The binder covers a largely helical face of a four helix bundle protein from an unclassified Gemmatimonadota bacterium. Alanine, valine and isoleucine side chains form a hydrophobic patch on this face, with polar, charged and aromatic residues around it. The binder is a 118-residue nanobody that meets this surface with its framework as well as its three CDR loops.

Target sequence: MVLRASAGSLLVHDIASSIATDVIGQVRTFGSSERFTLGDQLIRAAVSVPANIAEGCGRGTITDFRRFLLYARGSAQEVLSLLQVARRSRLGRREAIVALENRTALVLKMIVRLYDHPPPDR

Starting nanobody: QWQLVESGGGLVQAGGSLRLSCTASGFTFSRYIMGWYRQTAGNEREWVAFILPDRSTFYADSVKGRFTISRDNAKNTVYLQMNSLKPEDTAVYYCAAFDRRRGRDIHWGQGTPVTVSS

Backbone model:
């Protein structure tokens, strides 16, 4: 049961999960060496974003909630950085990679908003 | 004292099913992202599936719709139900665990071989 579930936290979790799903689709198109190196790192960072958001939503204090939002932000920054490497390396479909970069930047802004305006306890 | 122990591998004919299990000890299982990788001879270890602490799941496209990952946090066990198996699924299957906060430290099991005959 998620203790701090709110419309905002559920939305950012859903968007982050969709990003992870679409990242998996793009990584499938990488060449084999990049898939097992850059691609594996990207997938692991991408699934960590919703995992950290969900963990934060299960915490009983605002301090713990914010701590896991900072972990989620770190993972989302890694996703953004690895997507930029993929784009510059011409990996994946260019338009899809750019769209994923934009959606990841949106998630970063949403995490900051949740950090600044956490939902009330329980 | 980290330990991941896989079981359930074996020989199966194409179209058949297997269920792999992985039992964990020495860490707080419920906090980790659990998953499965596989490796064929001469190739790199390939990601297959992840299951998050909240039980959300992610699959490689090659197995989506045929494989199901699940977890039982009370038993510290992650499962991979493999249906509609193909010869291309032949590999050593490895259980994996990583901390969602620090995804660079992956813990590995010993592997369980799966052979799918045509």
């Amino acid at each position: 049961m998620v203790l701090r579930a709110s419309a905002g936290s559920l939305l950012v979790h859903d968007i982050a999960s969709s990003i992870a799903t679409d990242v998996i689709g793009q990584v499938r198109t990488f060449g084999s060496s990049e898939r097992f190196t850059l691609g594996d790192q990207l997938i692991r960072a991408a699934v960590s974003v919703p995992a950290n958001i969900a963990e934060g939503c299960g915490r009983g204090t605002i301090t713990d909630f914010r701590r896991f939002l900072l972990y989620a932000r770190g993972s989302a920054q890694e996703v953004l950085s690895l997507l930029q490497v993929a784009r510059r390396s011409r990996l994946g479909r260019r338009e899809a990679i750019v769209a994923l970069e934009n959606r990841t930047a949106l998630v970063l802004k949403m995490i900051v908003r949740l950090y600044d305006h956490p939902p009330p306890d329980r | 004292q980290w330990q991941l122990v896989e079981s359930g591998g074996g020989l199966v004919q194409a179209g058949g099913s297997l269920r792999l299990s992985c039992t964990a000890s020495g860490f707080t299982f419920s906090r980790y992202i659990m998953g499965w990788y596989r490796q064929t001879a001469g190739n790199e270890r390939e990601w297959v599936a992840f299951i998050l602490p909240d039980r959300s799941t992610f699959y490689a496209d090659s197995v989506k719709g045929r494989f199901t990952i699940s977890r039982d946090n009370a038993k510290n066990t992650v499962y991979l139900q493999m249906n509609s198996l193909k010869p291309e699924d032949t590999a050593v299957y490895y259980c994996a665990a990583f901390d969602r906060r620090r995804g660079r430290d992956i813990h590995w099991g010993q592997g369980t071989p799966v052979t799918v005959s045509s």

All structures and binding outcomes described here are computational predictions, and none has been measured. Residues are numbered sequentially along each chain, without an antibody numbering scheme. Each trial makes one edit to the nanobody and is compared with the parent sequence, meaning the best design up to that point.

## Trial 1: F98R

F98R, in CDR3, is predicted to destabilize the complex severely. In the parent sequence, the phenylalanine ring lies against target R44. With arginine in its place, the nanobody can no longer be positioned reliably on the target. A likely reason is that an aromatic face suits the flat end of an arginine side chain, whereas a second positive charge repels it. F98 stays.

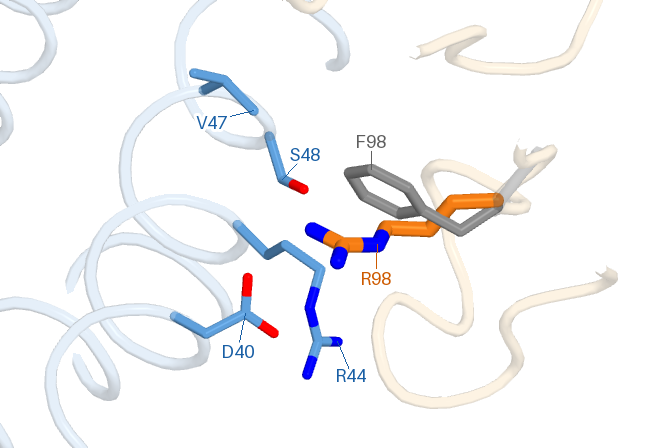
F98R laid onto the parent's pose, with the old side chain in gray, the new one in orange and target D40, R44, V47 and S48 in blue. The close-ups each come from a single predicted structure, whose polar contacts are dashed; the description keeps to bonds found in a majority of the models.

## Trial 2: R104I

Further along CDR3, R104I is predicted to be damaging. The original arginine only grazes target R44 and E78, and isoleucine keeps just the faint contact with R44. This suggests that a polar side chain near the acidic E78 is useful even when the two hardly meet. The edit is dropped.

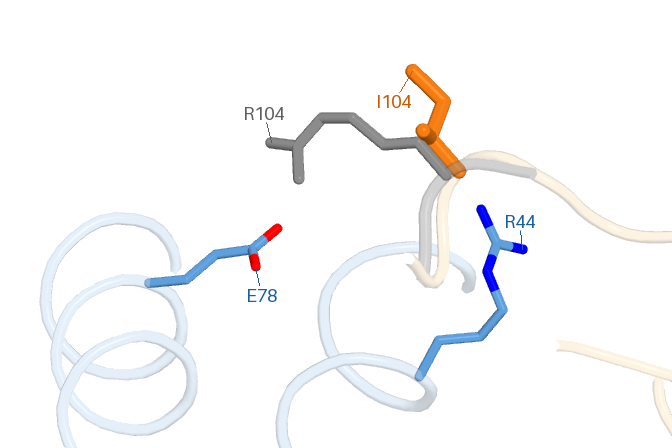
R104I beside target R44 and E78.

## Trial 3: F50R

The CDR2 edit F50R is predicted to be highly damaging. The nanobody's F50 rests on target I43, R44 and V47, and the arginine variant has no dependable binding position. Burying a charge against hydrophobic side chains is costly, and the positive charge of target R44 probably adds to the penalty. The parent sequence keeps its phenylalanine.

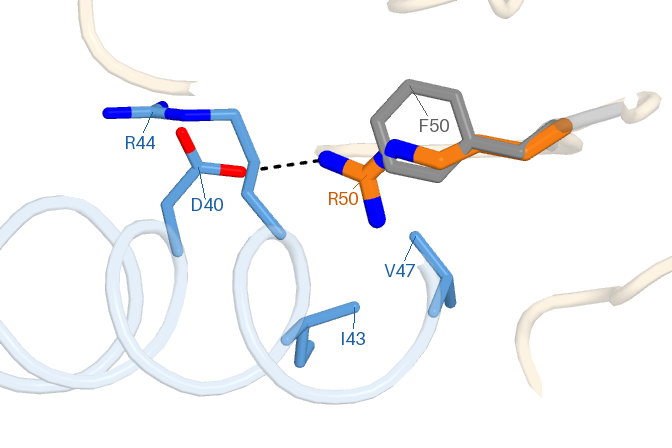
F50R among target D40, I43, R44 and V47.

## Trial 4: R101V

A large destabilization of the complex is predicted for R101V in CDR3. The arginine leans on target Y71 while sitting close to the like charge of target R67. Valine removes that pairing of charges and still touches Y71, so the contacts alone do not explain the result. R101 is retained.

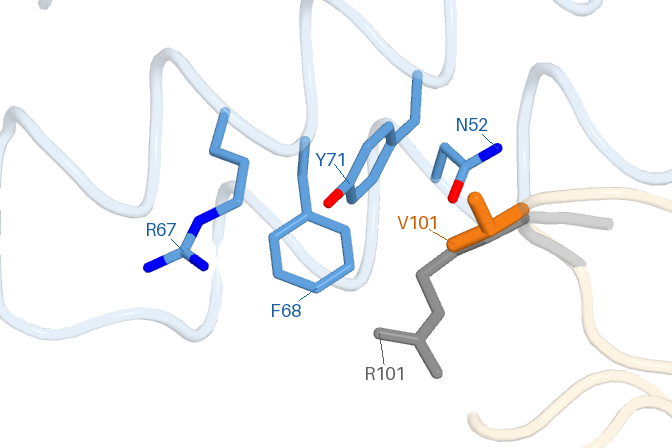
R101V with target N52, R67, F68 and Y71.

## Trial 5: D99R

D99R reverses a charge in CDR3 and is predicted to destabilize the complex. The aspartate has no consistent contact with the target, and the new arginine gains a salt bridge to target E55. However, the nanobody's neighboring R100 loses its backbone hydrogen bonds to target S48 and N52, along with its packing against A51. The salt bridge seems to come at the price of unseating the loop, and the edit is left behind.

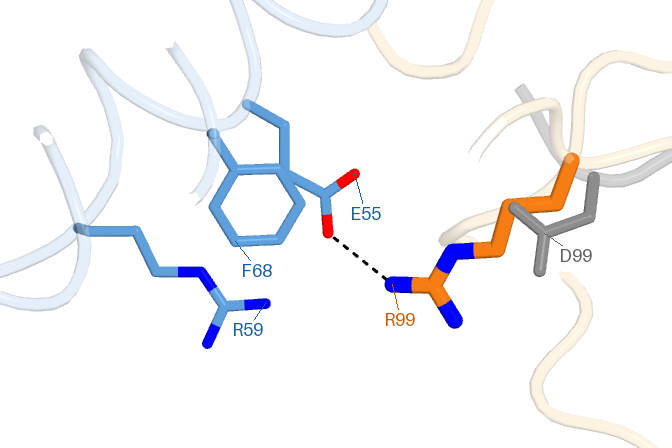
D99R near target E55, R59 and F68.

## Trial 6: D54S

In CDR2, D54S is predicted to stabilize the complex. Aspartate forms a hydrogen bond with target H13 and sits against target A54, while serine merely brushes that alanine. Since contacts are lost, they offer no direct explanation. One possibility is that a small neutral side chain is easier to draw out of water than a carboxylate. S54 becomes part of the parent sequence.

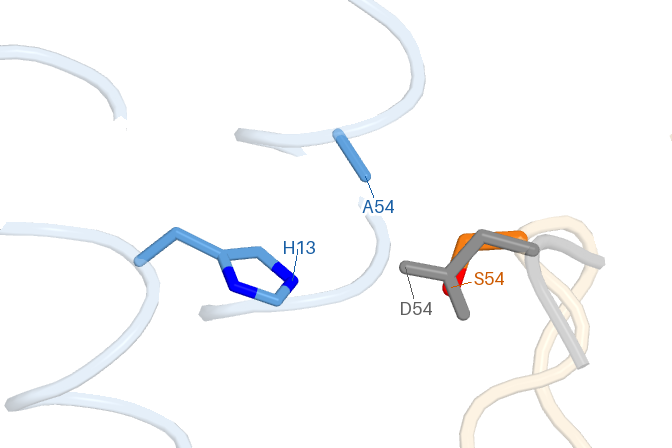
D54S next to target H13 and A54.

## Trial 7: F98W

Enlarging the CDR3 ring with F98W is predicted to be strongly damaging. Tryptophan preserves the phenylalanine's contact with target R44, reaches target V47 and forms a hydrogen bond to target S48. Meanwhile, the nanobody's F50 loses its own contact with R44. The larger ring may be crowding a neighbor whose fit matters more than the added contacts. The parent sequence is unchanged.

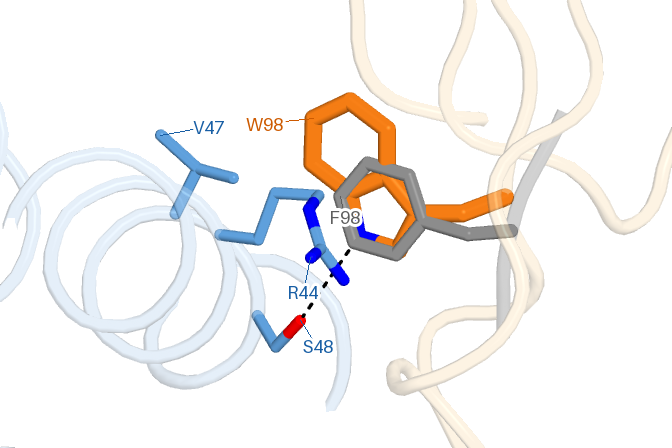
F98W with target R44, V47 and S48.

## Trial 8: L52W

L52W, in CDR2, is predicted to destabilize the complex greatly. Leucine nestles against target V47, P50 and A51, but the tryptophan variant yields no trustworthy bound arrangement. These compact residues lie on a helix and have little freedom to move aside, so there is probably too little room for an indole ring. L52 stays.

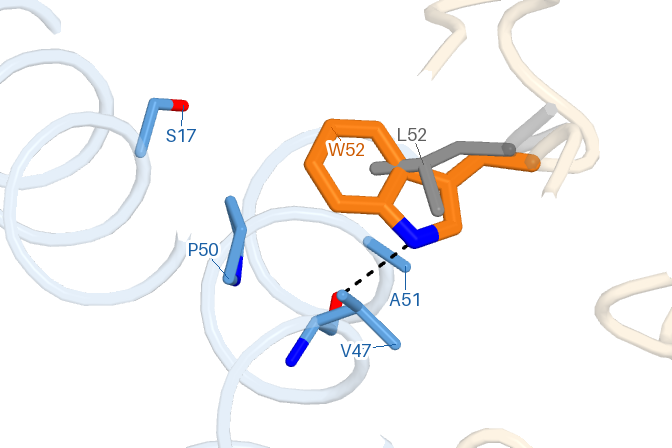
L52W beside target S17, V47, P50 and A51.

## Trial 9: G103P

The CDR3 edit G103P is predicted to be advantageous. Glycine makes a backbone hydrogen bond to target R44 in the starting design, but has no lasting contact in the current parent sequence. With proline, that bond is present and the residue also presses against target R44 and A45, although the nanobody's L52 gives up its contact with target P50. Replacing flexible glycine may help the loop hold a shape that fits the helix. P103 is carried forward with S54.

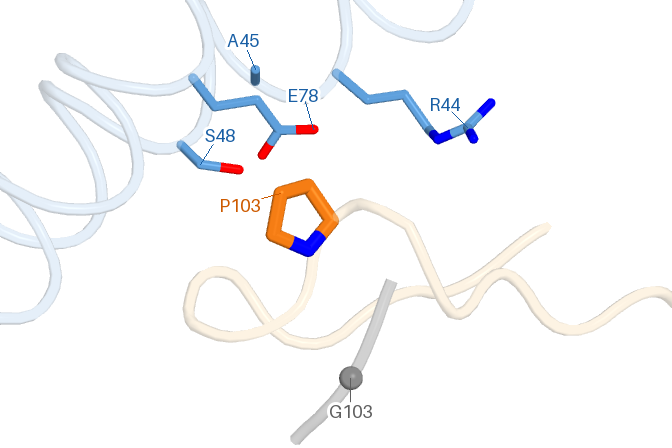
G103P, with the old binder laid onto the new pose, near target R44, A45, S48 and E78.

## Trial 10: I33F

I33F, in CDR1, is predicted to be very damaging. Isoleucine makes only glancing contact with target V47, S48 and A51, yet with phenylalanine the nanobody cannot be placed with any certainty. Light contact need not mean spare room, and the rigid ring is probably too large for the gap. The edit is discarded.

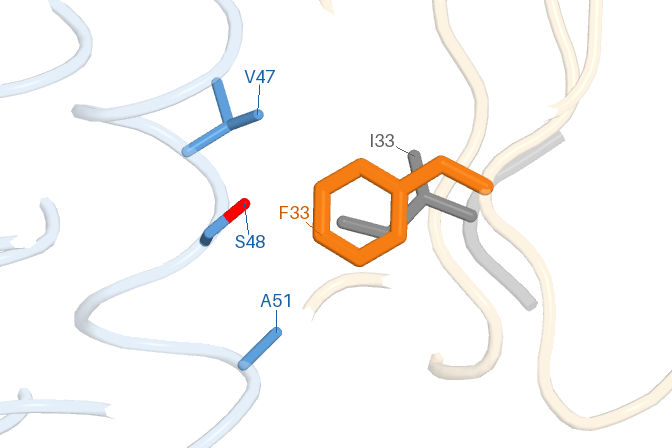
I33F facing target V47, S48 and A51.

## Trial 11: R100P

R100P, in CDR3, is predicted to stabilize the complex. Arginine lies along target A51, N52 and E55, with a salt bridge to E55 and backbone hydrogen bonds to S48 and N52. Proline makes a more compact set of contacts, sitting against target S48 and A51 and keeping the backbone bond to N52. A close fit and a more constrained loop plausibly outweigh the lost salt bridge and hydrogen bond. P100 joins S54 and P103 in the parent sequence.

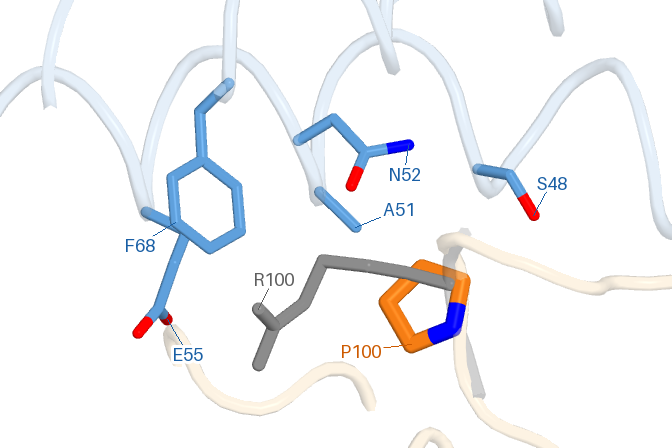
R100P with target S48, A51, N52, E55 and F68.

## Trial 12: I106L

The conservative CDR3 edit I106L is predicted to be tolerated, with no clear change. Both side chains rest against target R44. They are equal in size and similarly hydrophobic, so the position of the branch appears to matter little here. With no gain from leucine, I106 remains.

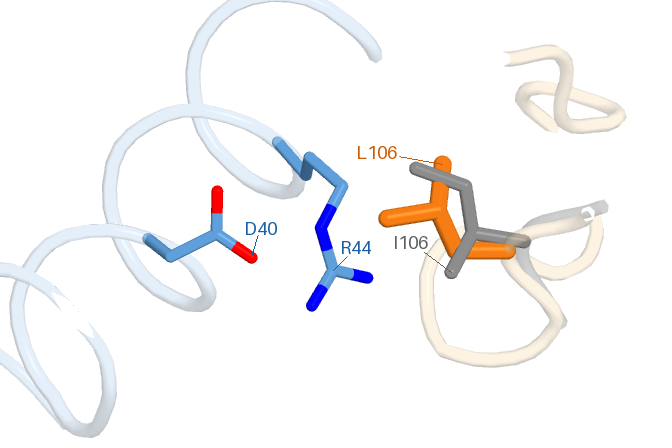
I106L near target D40 and R44.

## Trial 13: F98W

Made in a parent sequence that now includes both prolines, F98W is predicted to destabilize the complex, though less sharply than in trial 7. Where phenylalanine contacts only target R44, tryptophan again adds packing with V47 and a hydrogen bond to S48, and again the nanobody's F50 loses contact with R44. Seeing the same exchange in two backgrounds strengthens the inference that the bigger ring interferes with F50. F98 is kept.

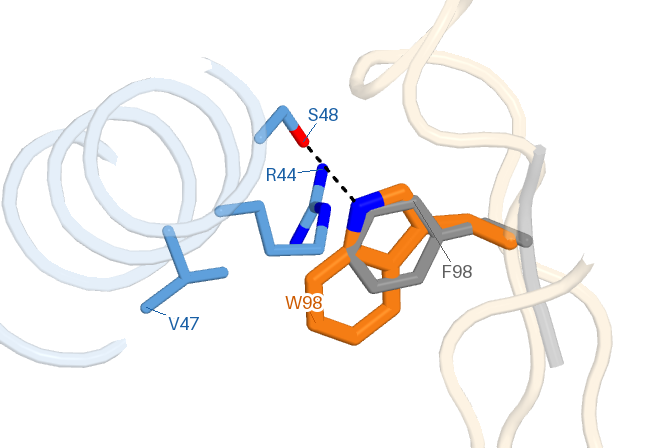
F98W alongside target R44, V47 and S48.

## Trial 14: R104H

R104H is predicted to leave the stability of the complex essentially unchanged. In this parent sequence, the CDR3 arginine forms a salt bridge with target E78, which histidine replaces with a hydrogen bond. Together with the isoleucine result in trial 2, this suggests that the position needs a polar partner for E78, though not necessarily a full charge. R104 stays.

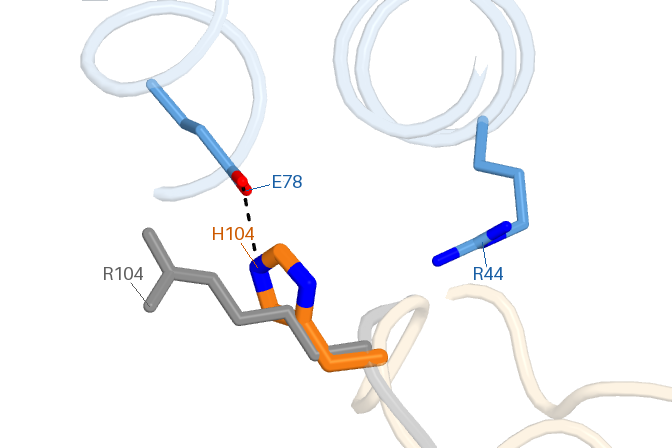
R104H beside target R44 and E78.

## Trial 15: P103S

P103S is predicted to be tolerated, bringing neither gain nor loss. Proline touches target R44, A45 and S48. Serine keeps only the contacts with R44, including the backbone hydrogen bond. The advantage over glycine may therefore lie in a steady hold on R44, which does not require proline's ring. The parent sequence retains P103.

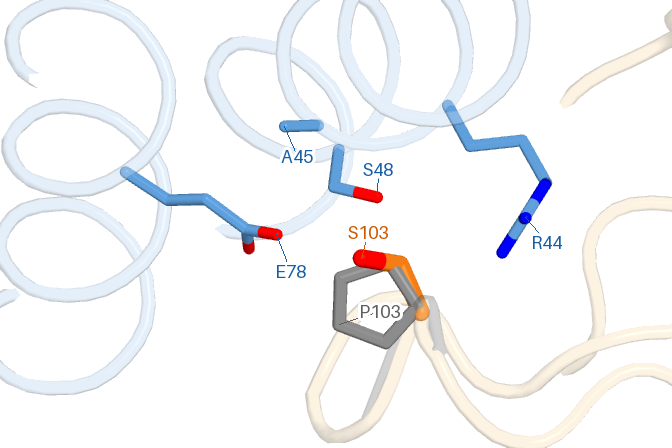
P103S with target R44, A45, S48 and E78.

## Trial 16: R101M

A neutral effect on the complex is predicted for R101M. The nanobody's arginine now lies against target F68 and Y71, and methionine does the same. The useful part of the arginine seems to be its long hydrocarbon stem, which methionine can mimic against these aromatic rings. The edit is not carried forward.

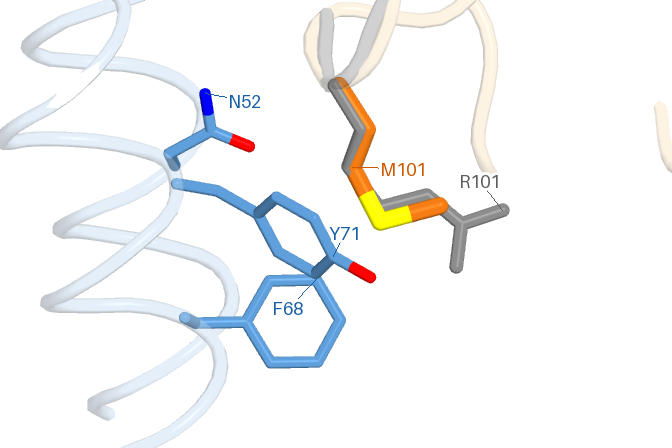
R101M near target N52, F68 and Y71.

## Trial 17: R101I

R101I is predicted to be tolerated, leaving the design level with the parent sequence. Like arginine, isoleucine contacts target F68 and Y71, which again suggests that the charge is dispensable. The heavy predicted penalty for valine in trial 4 could reflect its shorter reach, but that edit was made in a different parent sequence, so size and background cannot be separated. R101 remains.

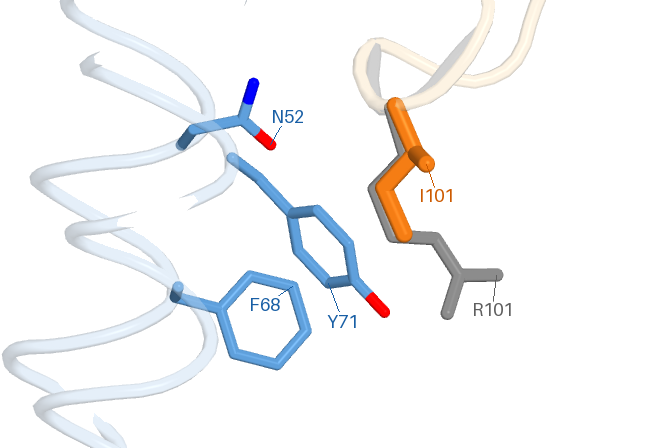
R101I beside target N52, F68 and Y71.

## The final design

The best design in the series combines D54S, G103P and R100P. It is predicted to form a far more stable complex than the starting nanobody, and its interface is modelled with confidence.

Final nanobody: QWQLVESGGGLVQAGGSLRLSCTASGFTFSRYIMGWYRQTAGNEREWVAFILPSRSTFYADSVKGRFTISRDNAKNTVYLQMNSLKPEDTAVYYCAAFDPRRPRDIHWGQGTPVTVSS

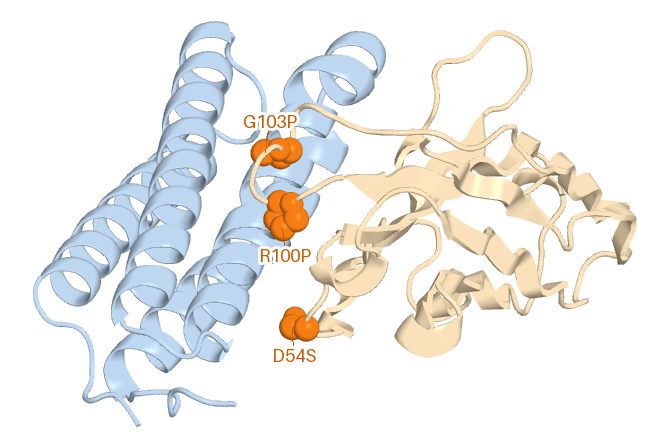
The whole final complex, with the target in pale blue, the binder in pale orange and the side chains that differ from the start as orange spheres.

## What this target wants from a binder

The predictions favor a closely fitted hydrophobic core over the target helix running from I43 to A51. The nanobody supplies it with phenylalanines at 50 and 98 and medium-sized aliphatic side chains at 33, 52 and 106. Beside this core, nanobody W47 and F58 cover the patch around target I24, nanobody Y37 forms a hydrogen bond to target D40, and nanobody D61 pairs with target R28. Those four positions are untested, so their importance is inferred from the structure alone.

In CDR3, the predictions favor proline at 100 and proline or serine at 103, with backbone hydrogen bonds to target N52 and R44 respectively. In the final background, arginine, methionine or isoleucine at 101 can cover target F68 and Y71. Position 104 prefers a polar partner for target E78, and in CDR2 a small neutral serine is favored over aspartate at 54.

The edits to avoid put arginine into the core at 50 or 98, bulkier rings at 33, 52 or 98, or isoleucine at 104. Valine at 101 and arginine at 99 are also disfavored, at least in the starting background. Extra contacts are not enough on this surface: both D99R and F98W gain some while costing a neighbor its own, and both are predicted to weaken the complex.